Researcher: An arginine stands on a helix at this site, close to a loop histidine and a stretch of hydrophobic side chains. The target is the phosphocarrier protein HPr from Eubacteriales, and the binder is a nanobody, numbered sequentially along its chain.

Target sequence: MRQFDYVIKDPEGLHARPAGLLVQCAKECTSKISISTSQASADAKKLFKVMGLGVASGEKFTVTVEGKDEAVDSDKIRAFLEANL

Starting nanobody: QVQLQESGGGLVQPGGSLRLSCAASGSTISGSDLGWYRQAPGKQREPVAISLLGEPPMYAEPVKGRFTISRDNAQNKVYLQMNSLKPEDTAVYYCWLYDLRARRQSWGQGTQVTVSS

Modeller: All structures and outcomes here are computed predictions, with no binding measurements behind them. That arginine is the target's Arg17, and the histidine is His15. The target's helices also present Ala16, Gly20, Leu21, Gln24, Leu47, Phe48 and Met51, while its loops carry Asp10, Glu12 and Lys46.

Researcher: What does E55L+M58N do in the binder's CDR2? Glu55 lies against the target's Leu21 and Gln24, and Met58 against its Gly20 and Leu47.

Modeller: Predicted binding is stronger, so this becomes the working design. Leu55 keeps the same partners, while Asn58 meets the target's Leu47 and Phe48. The binder's Leu53 gains a backbone hydrogen bond to Arg17, though its Tyr37 leaves Met51 and its Gln105 stops hydrogen bonding to Glu12. Leucine plausibly suits Leu21 better than a charged group does, but neither change can be credited alone.

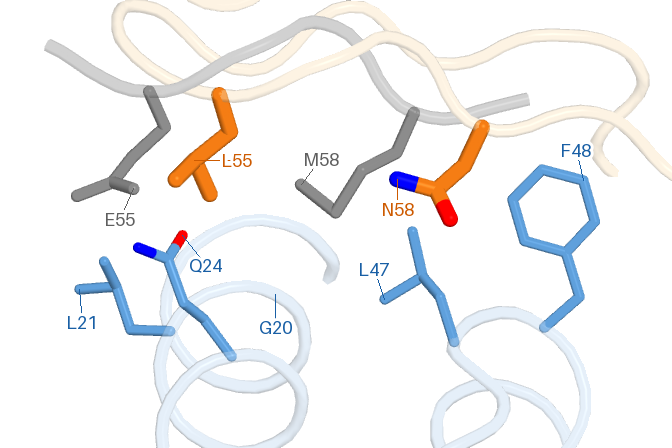
E55L+M58N with target Gly20, Leu21, Gln24, Leu47 and Phe48, showing old side chains in gray, new ones in orange and target residues in blue. The close-ups each come from a single predicted structure, whose polar contacts are dashed; only those that persist from model to model count as bonds in the text.

Researcher: And Q105N, in CDR3? The binder's Gln105 now has no steady partner.

Modeller: It strengthens predicted binding and joins the working design. Asn105 has no lasting contact either, although the binder's Ile50 now reaches the target's Met51. Any benefit seems indirect.

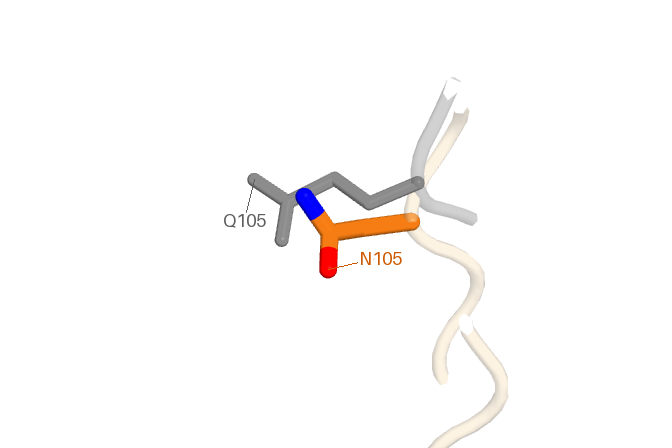
Q105N, with no target residue close enough to draw.

Researcher: What about L53I+L55W? The binder's Leu53 has that backbone bond to Arg17, and Leu55 rests on the target's Leu21 and Gln24.

Modeller: Predicted binding is far weaker, so both leucines stay. Ile53 preserves the bond, but Trp55 touches only Gln24, and the target's Met51 passes from the binder's Ile50 to its Pro47. The large ring may fit poorly beside Leu21, though this pair alone cannot establish that.

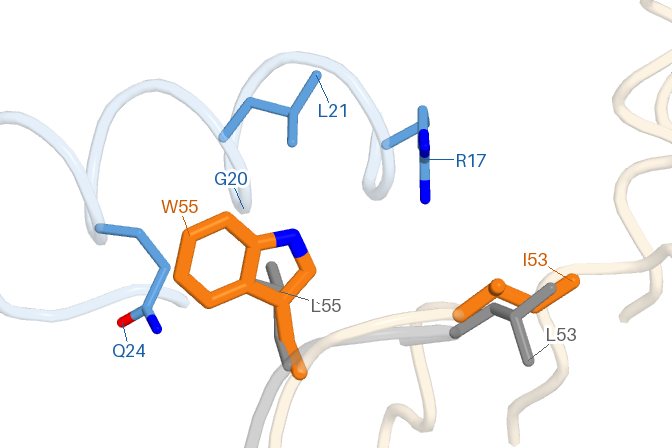
L53I+L55W with target Arg17, Gly20, Leu21 and Gln24.

Researcher: In CDR1, the binder's Asp33 sits against Arg17 and forms a salt bridge with it. How does D33Q fare?

Modeller: The model predicts much weaker binding and cannot place the nanobody with confidence. Glutamine can hydrogen bond but has no negative charge, which suggests that the charge pairing matters. Asp33 stays.

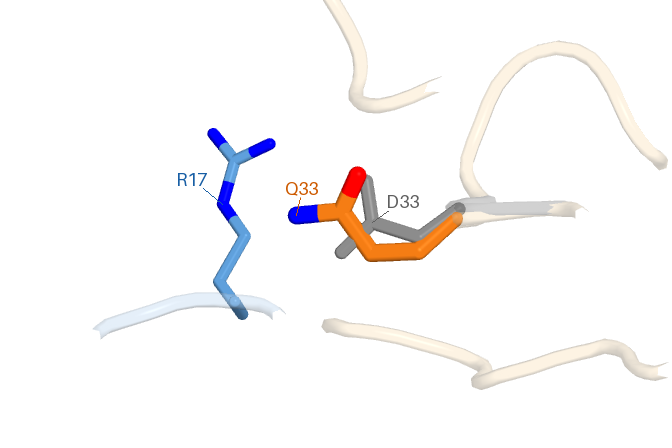
D33Q laid onto the earlier design's pose, with target Arg17.

Researcher: The binder's Ile50, in CDR2, nestles against the target's Leu47, Phe48 and Met51. What happens with I50G?

Modeller: Predicted binding becomes far weaker, with no reliable arrangement of the complex. Glycine has no side chain, so it probably leaves that hydrophobic patch uncovered. The working design keeps Ile50.

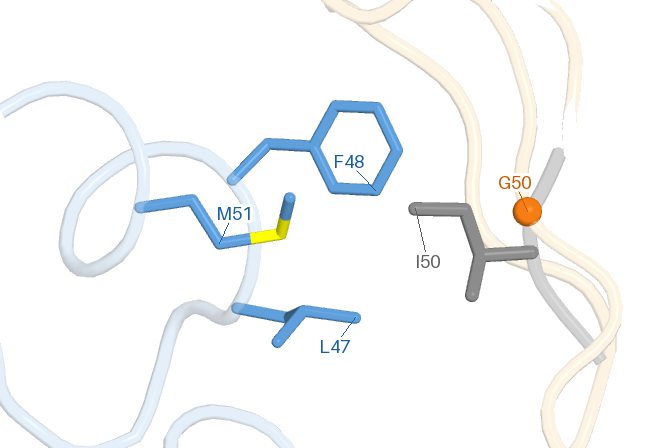
I50G with target Leu47, Phe48 and Met51.

Researcher: Take D33L+N58V. Asp33 pairs with Arg17, and Asn58 touches the target's Leu47 and Phe48.

Modeller: Much weaker binding is predicted, and neither change is kept. The model finds no convincing pose. Losing the salt bridge could be enough, so this says little about valine at 58.

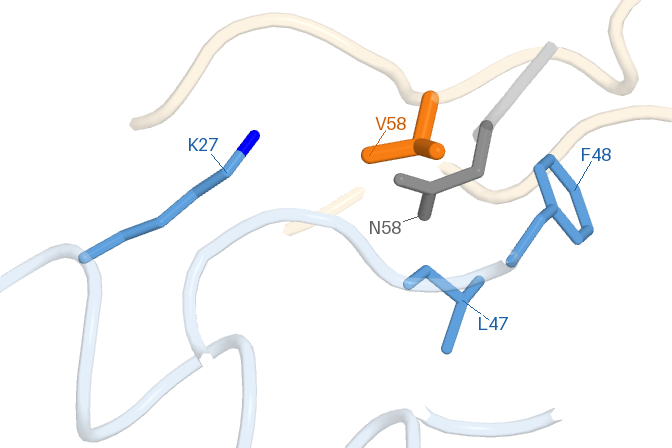
N58V with target Lys27, Leu47 and Phe48.

Researcher: How about L52S+L53Q? The binder's Leu52 covers the target's Ala16, Arg17 and Gly20, and Leu53 bonds to Arg17 through its backbone.

Modeller: This pair is set aside, since predicted binding is far weaker and the placement is uncertain. Alanine and glycine leave a shallow surface on a helix, which leucine may cover better than a small, polar serine. Gln53 could also contribute.

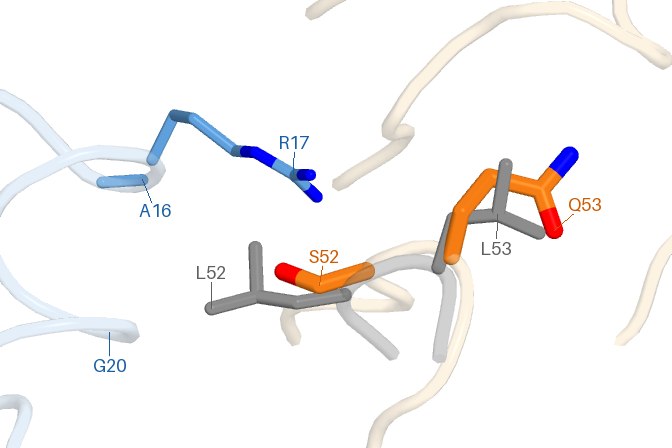
L52S+L53Q with target Ala16, Arg17 and Gly20.

Researcher: And L52F+L100M? Leu52 occupies that same spot, while the binder's Leu100, in CDR3, leans on Arg17.

Modeller: Predicted binding is weaker, so the leucines remain. Met100 still touches Arg17. Phe52 keeps the old partners and adds the target's Leu47, which the binder's Ile50 loses. The ring may crowd its neighbour, but its effect cannot be separated from the methionine's.

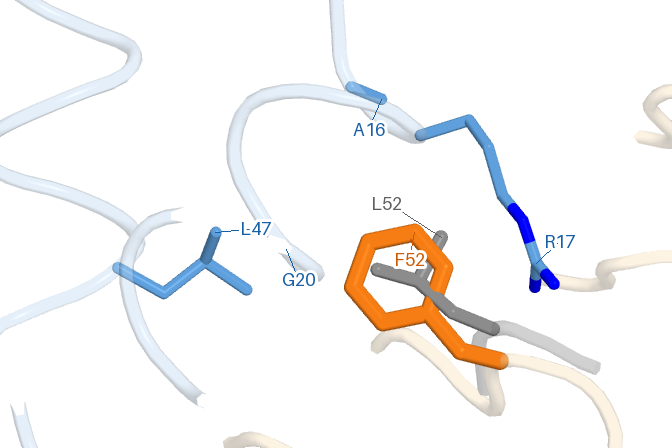
L52F with target Ala16, Arg17, Gly20 and Leu47.

Researcher: What does I50E do where the binder's isoleucine meets the target's Leu47, Phe48 and Met51?

Modeller: It makes predicted binding much weaker and is dropped. Glu50 retains only Met51, and the binder's Asn58 loses Phe48. Burying a charge among nonpolar groups is costly. Together with the glycine result, this suggests the position needs hydrophobic bulk.

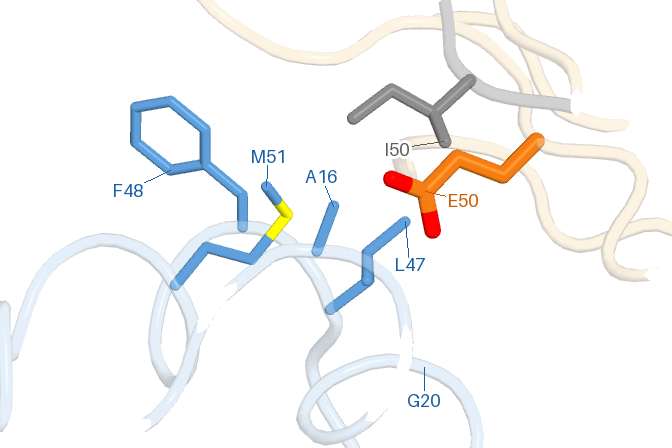
I50E with target Ala16, Gly20, Leu47, Phe48 and Met51.

Researcher: The binder's Tyr59, in CDR2, only grazes the target's Phe48. What about Y59F?

Modeller: Predicted binding is essentially unchanged, and Tyr59 stays. Phe59 brushes Phe48 just as lightly, so the hydroxyl appears to contribute little.

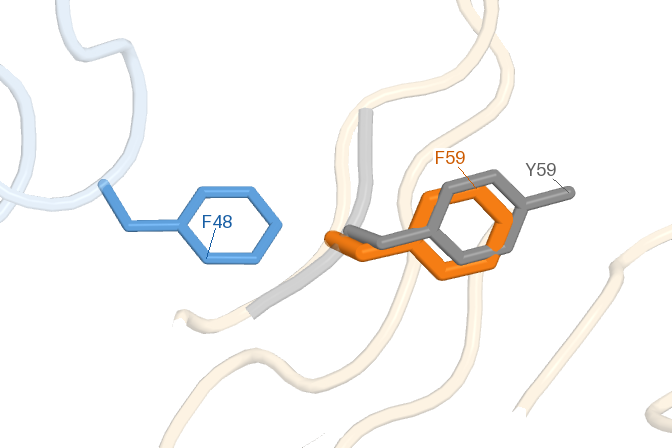
Y59F with target Phe48.

Researcher: And D33G, at the binder's salt bridge to Arg17?

Modeller: Far weaker predicted binding results, with no dependable pose, so the aspartate remains. Glycine adds no bulk, which points to the missing carboxylate, more than crowding, as the problem these replacements share.

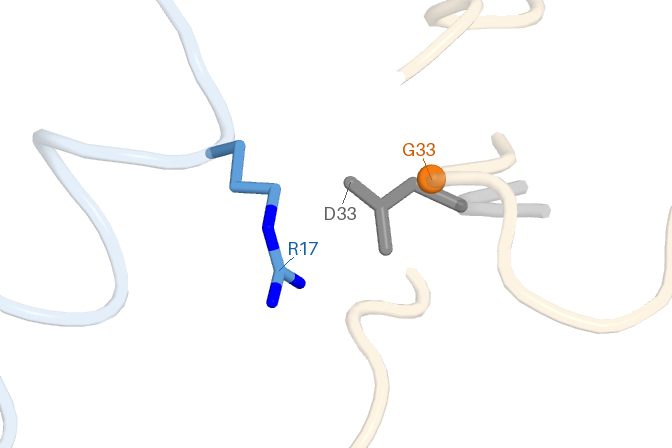
D33G with target Arg17.

Researcher: Consider Y98P+R103Q in CDR3. Tyr98 hydrogen bonds to the target's Glu12 and lies against His15, while Arg103 skims its Asp10 and Glu12.

Modeller: Predicted binding weakens, and the pair is left out. Neither new residue holds a steady contact. The binder's Ile50 also loses Leu47, and its Leu52 loses Gly20. Removing the ring, its hydroxyl and a positive charge probably loosens the hold on this acidic loop, and proline may reshape CDR3, but their shares are unclear.

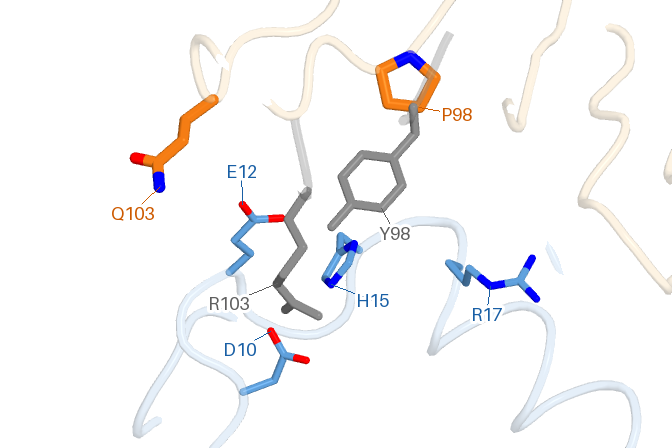
Y98P+R103Q with target Asp10, Glu12, His15 and Arg17.

Researcher: The binder's Leu100 rests against Arg17. How does L100I compare?

Modeller: Here predicted binding is stronger, and Ile100 enters the working design. It touches the same arginine, so the contacts don't explain the gain. Branching nearer the backbone might steady the loop or fit Arg17's nonpolar stem better.

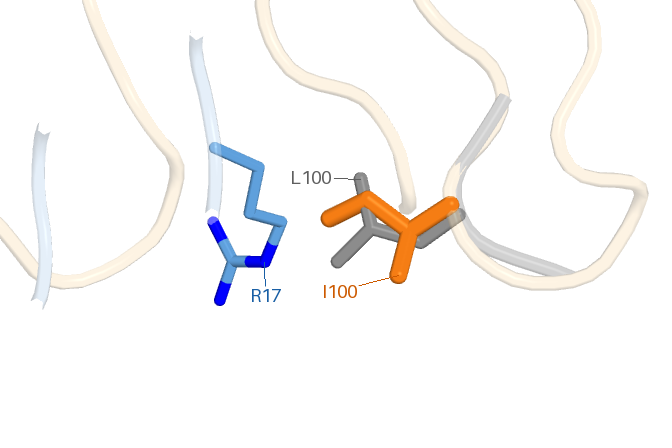
L100I with target Arg17.

Researcher: What about L53I alone, where the binder's Leu53 makes its backbone bond to Arg17?

Modeller: Predicted binding stays about the same, so Leu53 is retained. The bond survives, as it can when the main chain supplies it. The binder's Lys64 no longer sits close to the target's like-charged Lys46, with no evident benefit. This points to tryptophan as the likely problem in L53I+L55W.

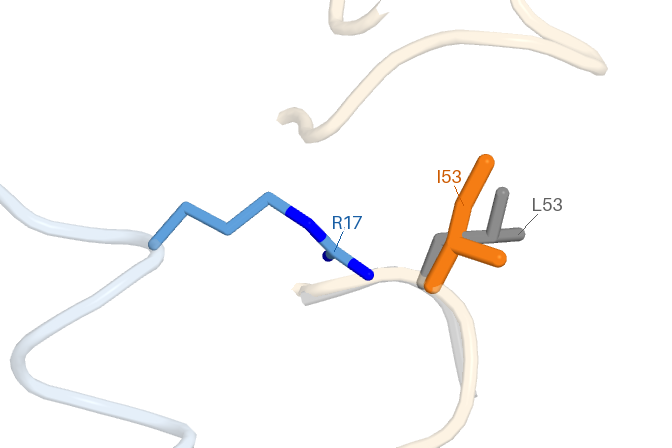
L53I with target Arg17.

Researcher: The binder's Leu55 now touches the target's Gly20, Leu21 and Gln24. What does L55Q do?

Modeller: Weaker binding is predicted, so leucine stays. Gln55 hydrogen bonds to Gln24 but gives up Gly20 and Leu21. The binder's Tyr98 gains contact with Arg17, yet its bond to Glu12 disappears, as does Leu53's to Arg17. One new hydrogen bond apparently cannot repay those losses.

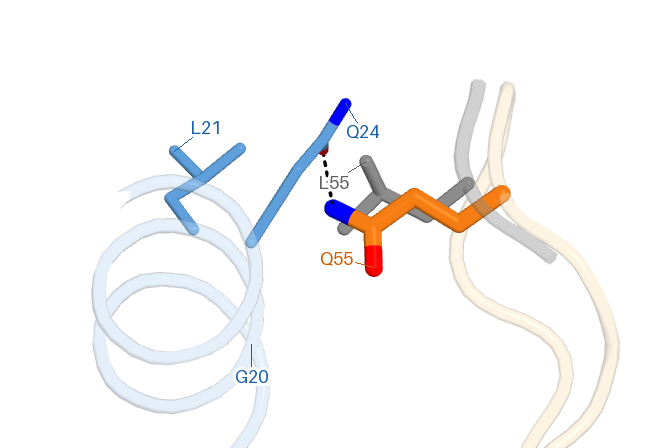
L55Q with target Gly20, Leu21 and Gln24.

Researcher: And I29V, in CDR1? The binder's Ile29 has no lasting contact with the target.

Modeller: There is no appreciable change in predicted binding, and Ile29 stays. Val29 makes no steady contact either, so the lost methyl group probably matters little.

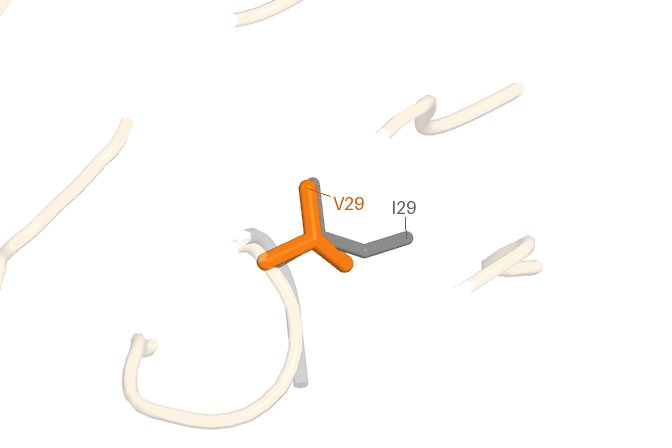
I29V, with no target residue near enough to show.

Researcher: What about D33L+P56L? Asp33 pairs with Arg17, and the binder's Pro56, in CDR2, just brushes the target's Gln24.

Modeller: Predicted binding is much weaker, no trustworthy pose emerges, and neither change is adopted. Every design lacking Asp33 behaves this way, so the effect of Leu56 remains unknown.

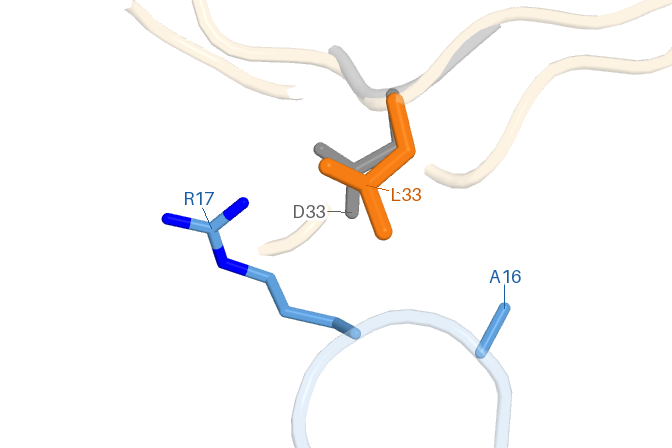
D33L laid onto the earlier design's pose, with target Ala16 and Arg17.

Researcher: Which design comes out best overall?

Modeller: The one carrying E55L+M58N+L100I+Q105N. Its predicted binding is far stronger than the starting nanobody's, and its modelled interface is moderately confident.

Final sequence: QVQLQESGGGLVQPGGSLRLSCAASGSTISGSDLGWYRQAPGKQREPVAISLLGLPPNYAEPVKGRFTISRDNAQNKVYLQMNSLKPEDTAVYYCWLYDIRARRNSWGQGTQVTVSS

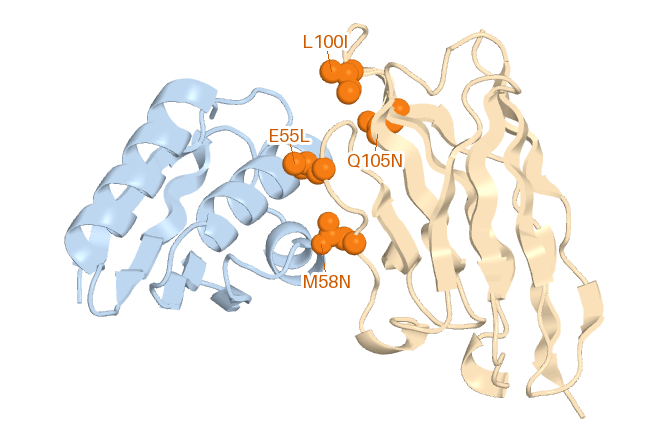
The whole final complex, with the target pale blue, the binder pale orange and side chains that differ from the start as orange spheres.

Researcher: So what does this target want from a binder?

Modeller: The predictions favor surrounding the target's Arg17 with Asp33 for a salt bridge, Leu52 and Ile100 for packing, and a backbone hydrogen bond from position 53, where leucine or isoleucine serves. They also favor medium-sized hydrophobic side chains along the helices: Ile50 on the target's Leu47, Phe48 and Met51, and Leu55 on its Gly20, Leu21 and Gln24.

Around that core, the binder's Tyr98 meets His15 and Glu12, Trp96 meets Ala16, and Asn58 meets Leu47 and Phe48. In the final model, its Arg103 forms salt bridges with Asp10 and Glu12, and its Glu61 with Lys46, though none of these supporting roles is isolated.

The predictions argue against removing the charge at 33, putting a charge or a gap at 50, or using glutamine at 55. Large rings at 52 and 55, serine at 52 and proline at 98 also look unfavorable, although each appears only alongside another change.